Side-chain replacements in a nanobody modelled against an RxLR effector protein

The starting design is a 125-residue nanobody (VHH) that rests its CDR3 loop against a largely helical site on an RxLR effector protein from the Patescibacteria group. The target chain may be just one domain of that protein.

Target sequence: MKLGDFARKHKTLFWSTNAYDQLDERAVVEAVLNYGDWETVKELFSIIGIKRTAEVFREWTRPELSRTNYYPKITHYFRLYFDRYAH

Starting nanobody: QVQLVESGGGSVQAGGSLRLSCAASGYISSDFSTGWFRQAPGKEREGVAALSWSRGSTYYADSVKGRFTVSLDNAKNTVYLQMNSLKPEDTALYYCAAVDFGRYFPPLPELMDYWGQGTQVTVSA

A model of the two together, with the target as the first chain:
Amino acid sequence: MKLGDFARKHKTLFWSTNAYDQLDERAVVEAVLNYGDWETVKELFSIIGIKRTAEVFREWTRPELSRTNYYPKITHYFRLYFDRYAH
Amino acid sequence: QVQLVESGGGSVQAGGSLRLSCAASGYISSDFSTGWFRQAPGKEREGVAALSWSRGSTYYADSVKGRFTVSLDNAKNTVYLQMNSLKPEDTALYYCAAVDFGRYFPPLPELMDYWGQGTQVTVSA
């Protein structure tokens, strides 16, 4: 499944656009981790892999960044989750 | 601060049922979530079930889906874990834990701010 097809299936997470095939991986990961239920998160893992999801997440939640698009509690949860389950 | 006290553990034959209780006292935030963990000898502690107090949403590990049910009695600030169709592999020390995280994602031990003392569940063949 392509990311555009996934976004189209879960369009409530991408309310700001109808151009699902133009969404980049960063935007999809941010929306799913911030707003998705656990089944949607698992579906994302099946599409791009848990390792790639963790790489994108870690890149955009580095402590050096002055701002992040992730909610603080989501950042805390997935930092622990990926430390445990993604290498 | 929050204190958690588990009860309801014991010994049961395979196929039997037990209900664990986790009574919470102290300040309960709007984002409060309770998780049940278990640890068998020689194994890592694993998340079994979780419940968001505000949303009522639940999570279950695949190994217990359909057999275990978590519920909340808001009036008593008590979370229950109903364990049905128990198997010998369910034998473990069961912990109640809590955190200010309102999602029903798989509970992580490292996330939890508060822990109960644990209650033993033993399931014999």

Residues are numbered sequentially along each chain, not by an antibody scheme. In CDR3, Phe101, Phe105, Leu108 and Leu111 gather around the target's Tyr77, while Phe105 and Pro106 lie against the target's Trp38. Toward the edges, the binder's Asp31 forms a salt bridge with the target's Lys73, and its Glu44 and Glu110 pair with the target's Arg84.

All structures and changes in binding described here come from computation, and none from measurement. Each variant carries one replacement in the binder and is compared with the parent sequence, meaning the best design up to that point.

Q: What does p.Leu108Arg, in CDR3, do to the complex?

A: It is predicted to destabilize the complex greatly. Leu108 nestles against the target's Tyr77, Leu80 and Tyr81, whereas the arginine variant yields no reliable bound model, so its contacts cannot be described. A charge is probably costly to bury in this hydrophobic patch, particularly near the target's positive Arg84.

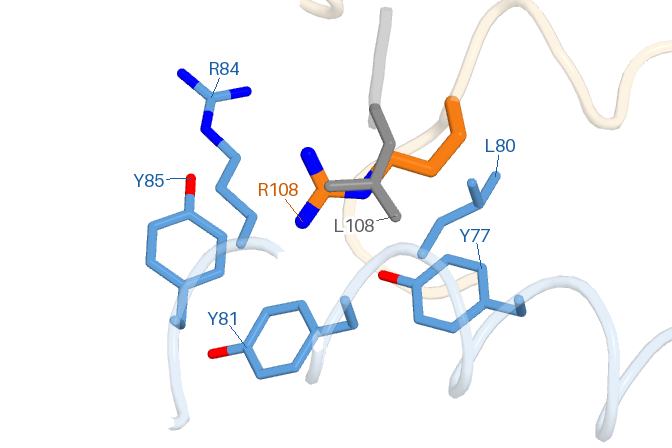
The site of p.Leu108Arg, with the old side chain in gray, the new one in orange, and target residues including Tyr77, Leu80 and Tyr81 in blue. In every panel, a dashed line is a polar contact in that particular model; the discussion ignores those that don't recur across predictions.

Q: How does p.Phe105Trp, also in CDR3, compare with the parent sequence?

A: Predicted stability is about the same. Phe105 lies against the target's Trp38, Tyr77 and Phe78, and tryptophan keeps these neighbours while adding Ile74. There seems to be room for a larger ring but little reward for it.

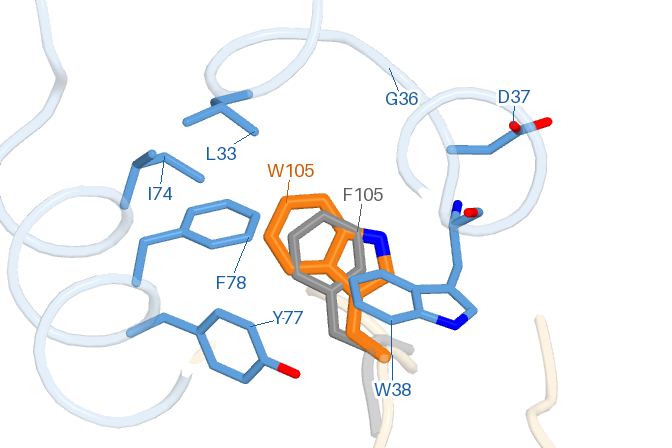
A close-up of p.Phe105Trp with target residues including Trp38, Ile74, Tyr77 and Phe78.

Q: What follows from p.Leu111Phe, further along CDR3?

A: This replacement is predicted to stabilize the complex. Leucine contacts the target's His76, Tyr77 and Leu80, and phenylalanine extends that coverage to Lys73. The target's Lys73 also changes its salt-bridge partner from the binder's Asp31 to Asp113, while the binder's Phe101 loses contact with Tyr77. The broad ring plausibly covers this helical face better, though the rearranged charges may contribute. The parent sequence now carries Phe111.

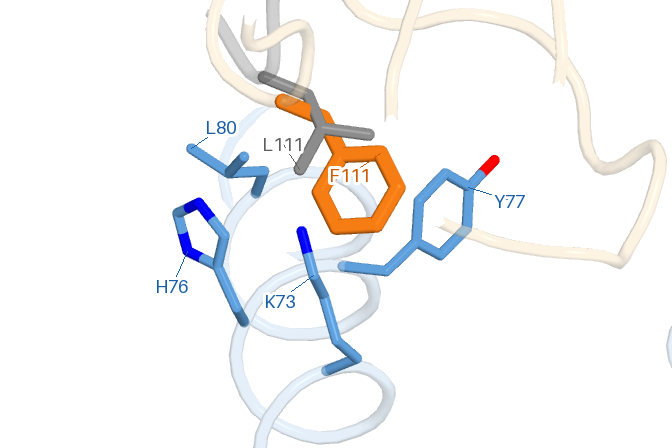
The replacement p.Leu111Phe beside the target's Lys73, His76, Tyr77 and Leu80.

Q: What is the effect of p.Phe32Leu, in CDR1?

A: The prediction shows no appreciable change in stability. Neither side chain holds a lasting contact with the target. Elsewhere, the binder's Phe101 regains the target's Tyr77 and its Arg103 moves off the target's Tyr35, with no apparent net effect.

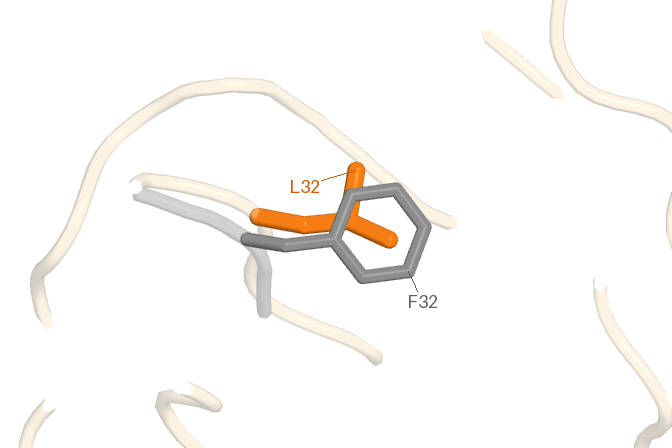
The site of p.Phe32Leu, with no target residue near enough to draw.

Q: How does p.Leu108Gln fare in CDR3?

A: Glutamine is predicted to destabilize the complex. Like leucine, it lies against the target's Tyr77, Leu80 and Tyr81, and it adds hydrogen bonds to the backbone of both tyrosines. However, the binder's Glu110 loses its salt bridge to the target's Arg84. The new bonds probably do not repay that loss and the cost of removing a polar amide from water.

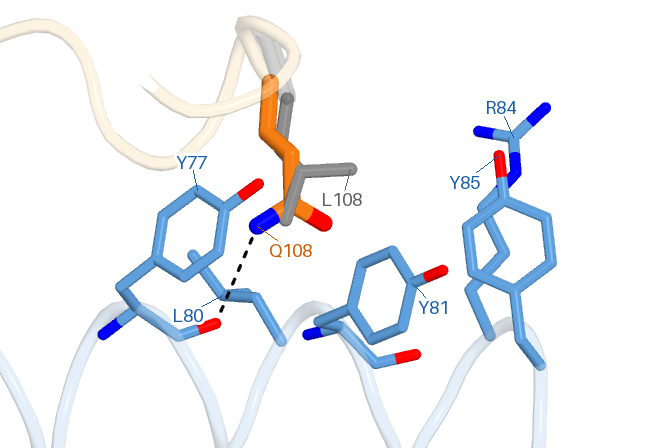
A view of p.Leu108Gln with the target's Tyr77, Leu80, Tyr81, Arg84 and Tyr85.

Q: What happens with p.Phe111Asp, in CDR3?

A: The complex is predicted to be destabilized. The ring rests on the target's Lys73, His76, Tyr77 and Leu80, but aspartate only grazes the last three. A short, charged side chain appears to leave bare a surface that both leucine and phenylalanine cover.

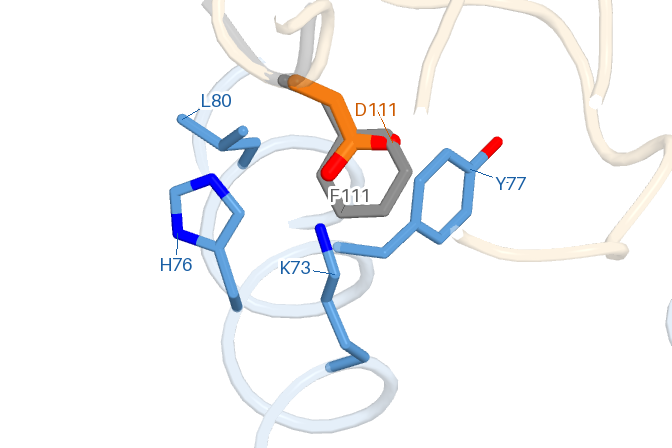
A close-up of p.Phe111Asp beside the target's Lys73, His76, Tyr77 and Leu80.

Q: Where does p.Pro106Leu, in the middle of CDR3, leave the design?

A: Its predicted stability stays level with that of the parent sequence. Both residues lean on the target's Trp38 and hydrogen-bond through their backbone to Tyr77, and in the variant the binder's Phe105 also reaches the target's Ile74. Proline's rigid ring is apparently not needed to hold this arrangement.

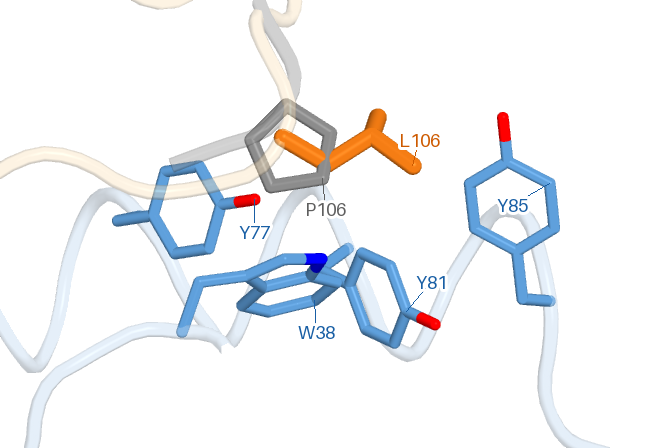
The replacement p.Pro106Leu with the target's Trp38, Tyr77, Tyr81 and Tyr85.

Q: What comes of p.Tyr104Ala, in CDR3?

A: Alanine is predicted to stabilize the complex. In the parent sequence Tyr104 only brushes the target's Asp37, and alanine is just as lightly engaged with Trp38. Meanwhile the binder's Tyr59, in CDR2, comes to rest on the target's Trp38. Removing a bulky, little-used ring may let the loops settle more closely, although the contacts alone do not establish the cause. Ala104 joins Phe111 in the parent sequence.

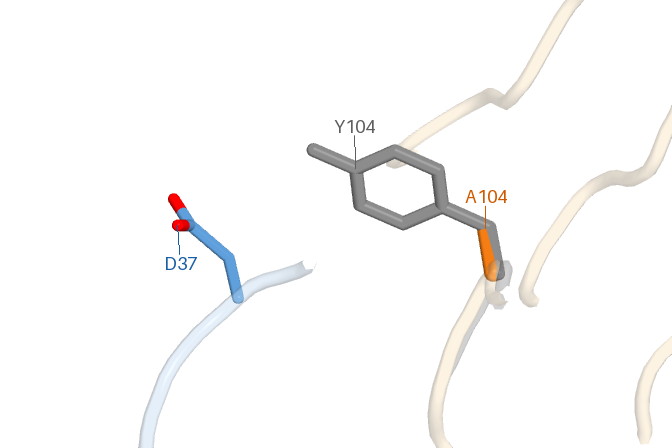
The site of p.Tyr104Ala next to the target's Asp37.

Q: What is the result of p.Phe105Tyr, in CDR3?

A: The two rings give much the same predicted stability. Tyrosine keeps phenylalanine's contacts with the target's Asp37, Trp38, Tyr77 and Phe78, and adds a hydrogen bond to the backbone of Gly36. That bond may simply replace one that the hydroxyl would otherwise make with water.

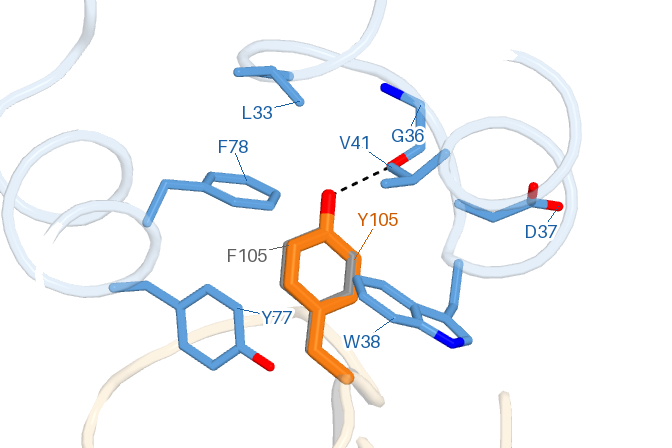
A view of p.Phe105Tyr with target residues including Gly36, Asp37, Trp38, Tyr77 and Phe78.

Q: How does the complex respond to p.Asp100Leu, early in CDR3?

A: It is predicted to be neither stabilized nor destabilized. Aspartate and leucine both make only glancing contact with the target's Lys73. The position seems too peripheral in this design for the choice between charged and hydrophobic to matter.

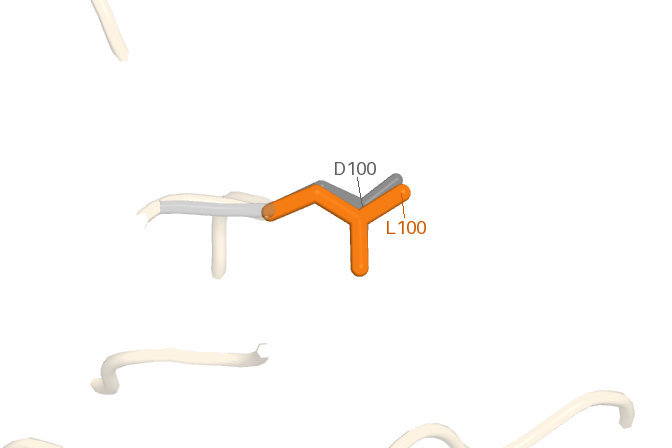
A close-up of p.Asp100Leu, with no target residue close enough to appear.

Q: What does p.Leu108Trp do in CDR3?

A: Here the prediction is a destabilized complex. Tryptophan keeps the target's Tyr77 and Tyr81, hydrogen-bonds to Tyr77 and reaches Arg84 and Tyr85, but gives up leucine's contact with Leu80. The binder's Arg55 gains a salt bridge to the target's Asp37, while its Glu110 loses the one to Arg84, as it does with glutamine. The large ring probably fits poorly, which suggests that shape matters here as well as hydrophobicity.

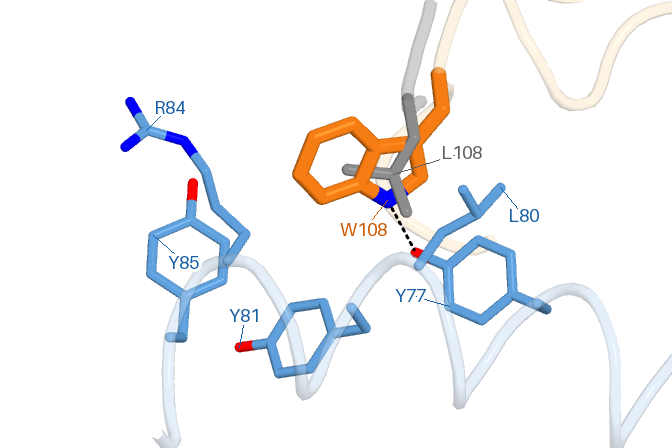
The replacement p.Leu108Trp among the target's Tyr77, Leu80, Tyr81, Arg84 and Tyr85.

Q: What is the outcome of p.Tyr59Ser, in CDR2?

A: Predicted stability is essentially unchanged. Tyr59 rests on the target's Trp38, while the small serine makes no persistent contact. The tyrosine contact thus seems dispensable, and it is unlikely by itself to explain the predicted gain from p.Tyr104Ala.

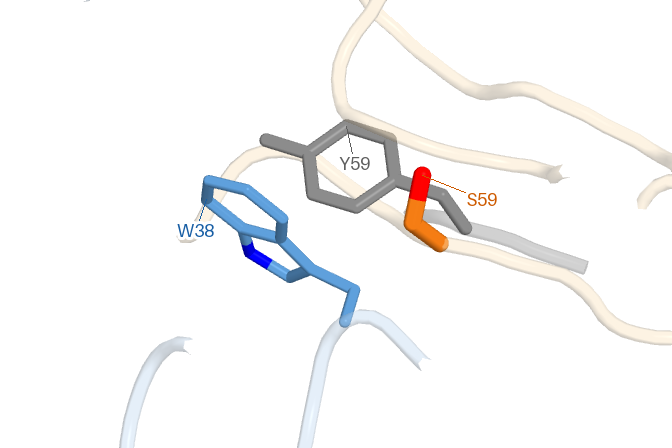
The site of p.Tyr59Ser beside the target's Trp38.

Q: How does p.Phe105Asn, in CDR3, affect the complex?

A: The variant is predicted to be about as stable as the parent sequence. Asparagine retains the target's Trp38 and Tyr77 but loses Asp37 and Phe78. The contacts do not explain why a small polar residue can stand in for a ring in such aromatic surroundings.

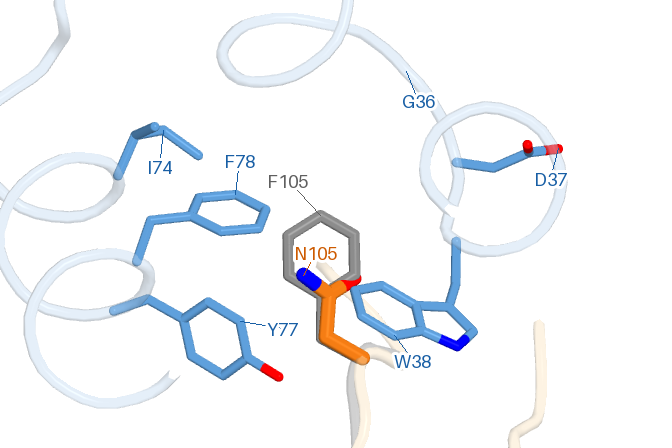
A close-up of p.Phe105Asn with target residues including Asp37, Trp38, Tyr77 and Phe78.

Q: What does p.Phe32Leu, in CDR1, do now that the parent sequence carries Ala104?

A: Once again, the predicted effect is neutral. Neither phenylalanine nor leucine stays in contact with the target, so exchanging them appears to leave the interface alone in this background too.

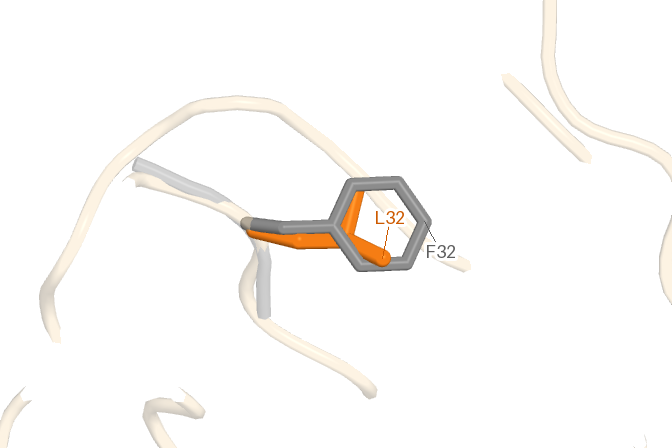
A view of p.Phe32Leu, with no target residue within drawing range.

Q: How does p.Tyr59Ile, in CDR2, turn out?

A: No real shift in stability is predicted. Isoleucine takes over tyrosine's contact with the target's Trp38, and the binder's Arg103 gains a hydrogen bond to the backbone of the target's Leu33. With aromatic, branched and small polar residues all comparable, position 59 looks permissive.

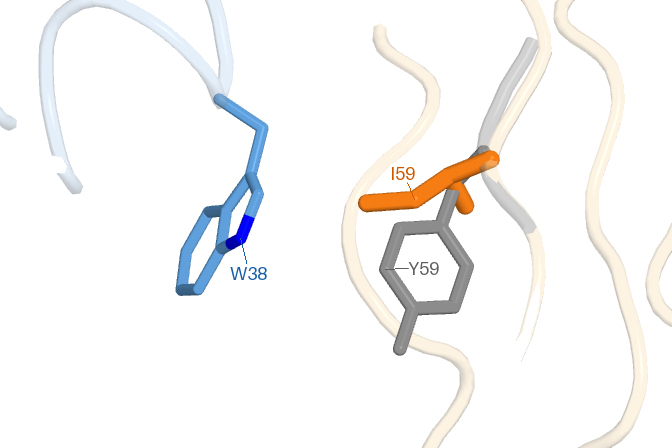
The replacement p.Tyr59Ile next to the target's Trp38.

Q: What happens with p.Pro109Tyr, in CDR3?

A: The modelled complex is about as stable as before. Proline only skims the target's Arg84, and tyrosine does no more. Although its neighbours in the loop engage the target, this position seems to offer little surface for a larger side chain to use.

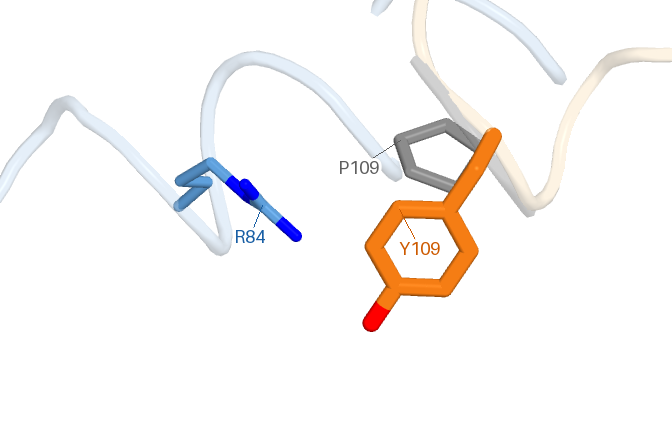
A close-up of p.Pro109Tyr with the target's Arg84.

Q: What is the effect of p.Arg103Tyr, in CDR3?

A: Tyrosine roughly matches arginine in predicted stability. Arg103 hydrogen-bonds to the backbone of the target's Asn34 and Gly36 and lies against Tyr35. Tyrosine keeps the Asn34 bond and the Tyr35 contact, loses Gly36 and picks up Ile74. A positive charge does not appear necessary here.

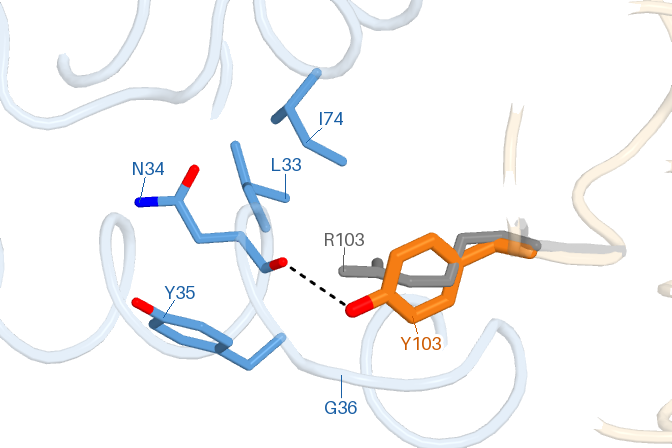
The site of p.Arg103Tyr with the target's Leu33, Asn34, Tyr35, Gly36 and Ile74.

Q: And what of p.Arg103Pro, at the same position?

A: This too leaves predicted stability about where it is. Proline keeps none of arginine's contacts with the target's Asn34, Tyr35 and Gly36, and forms no lasting ones of its own. Those interactions probably contribute little overall, perhaps because water competes for the same hydrogen bonds.

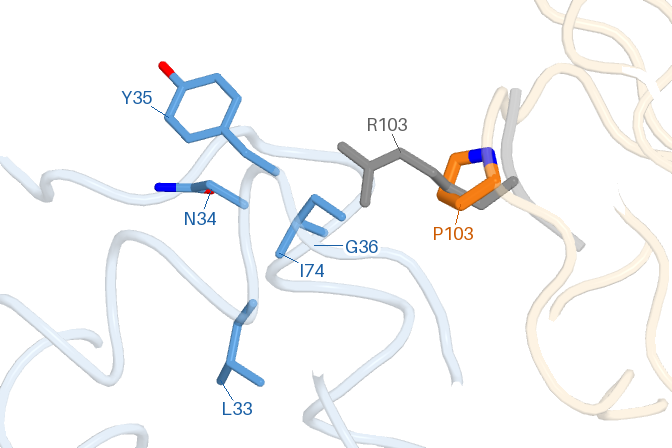
A view of p.Arg103Pro with the target's Leu33, Asn34, Tyr35, Gly36 and Ile74.

Q: How does p.Phe101Met, in CDR3, compare with the parent sequence?

A: The prediction puts them about even. Phenylalanine contacts the target's Lys73, Ile74 and Tyr77, and methionine keeps only Tyr77. Elsewhere, the binder's Arg55 and Arg103 gain hydrogen bonds to the target's backbone at Tyr35 and Leu33, respectively. These may offset the lost packing, or the Tyr77 contact may be enough.

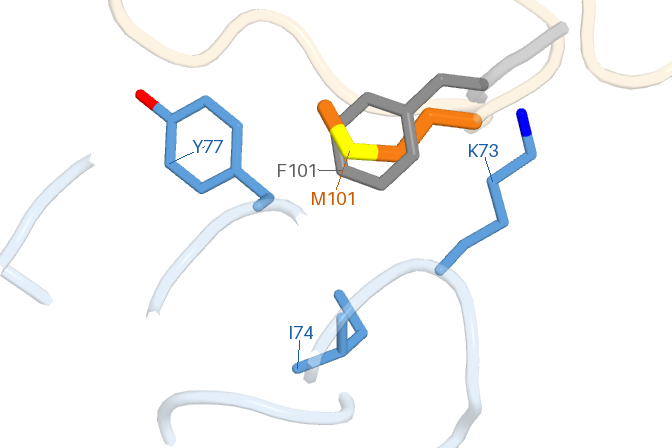
A close-up of p.Phe101Met with the target's Lys73, Ile74 and Tyr77.

The best design overall carries p.Tyr104Ala and p.Leu111Phe. Together they are predicted to stabilize the complex greatly relative to the starting design, and the interface is modelled with confidence.

Final nanobody: QVQLVESGGGSVQAGGSLRLSCAASGYISSDFSTGWFRQAPGKEREGVAALSWSRGSTYYADSVKGRFTVSLDNAKNTVYLQMNSLKPEDTALYYCAAVDFGRAFPPLPEFMDYWGQGTQVTVSA

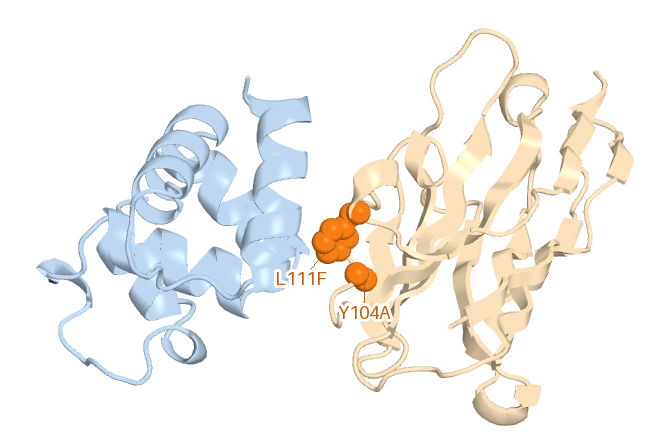
The whole final complex, with the target in pale blue, the binder in pale orange, and the side chains changed by p.Tyr104Ala and p.Leu111Phe as orange spheres.

For this target, the predictions favor a CDR3 that lays well-fitted hydrophobic side chains along the helical face running from Lys73 to Tyr81. Binder positions 108 and 111 most clearly carry the interface. At 108 they favor leucine against the target's Tyr77, Leu80 and Tyr81, and disfavor charged arginine, polar glutamine and bulky tryptophan. At 111 they favor phenylalanine across the target's Lys73, His76, Tyr77 and Leu80, ahead of leucine, with aspartate to be avoided. At 104, small alanine is preferred to tyrosine.

The binder's salt bridges from Glu110 to the target's Arg84 and from Asp113 to its Lys73 flank this core. The first is lost in the glutamine and tryptophan variants at 108 and seems worth keeping, though no variant tests either bridge in isolation. Binder positions 101, 103, 105 and 106 contact the target but accept every replacement tried, as do the more peripheral 32, 59, 100 and 109. Extra hydrogen bonds or wider contact do not reliably improve predicted binding, and the predictions favor keeping the close hydrophobic fit around the target's Tyr77 and Leu80 over trading it for either.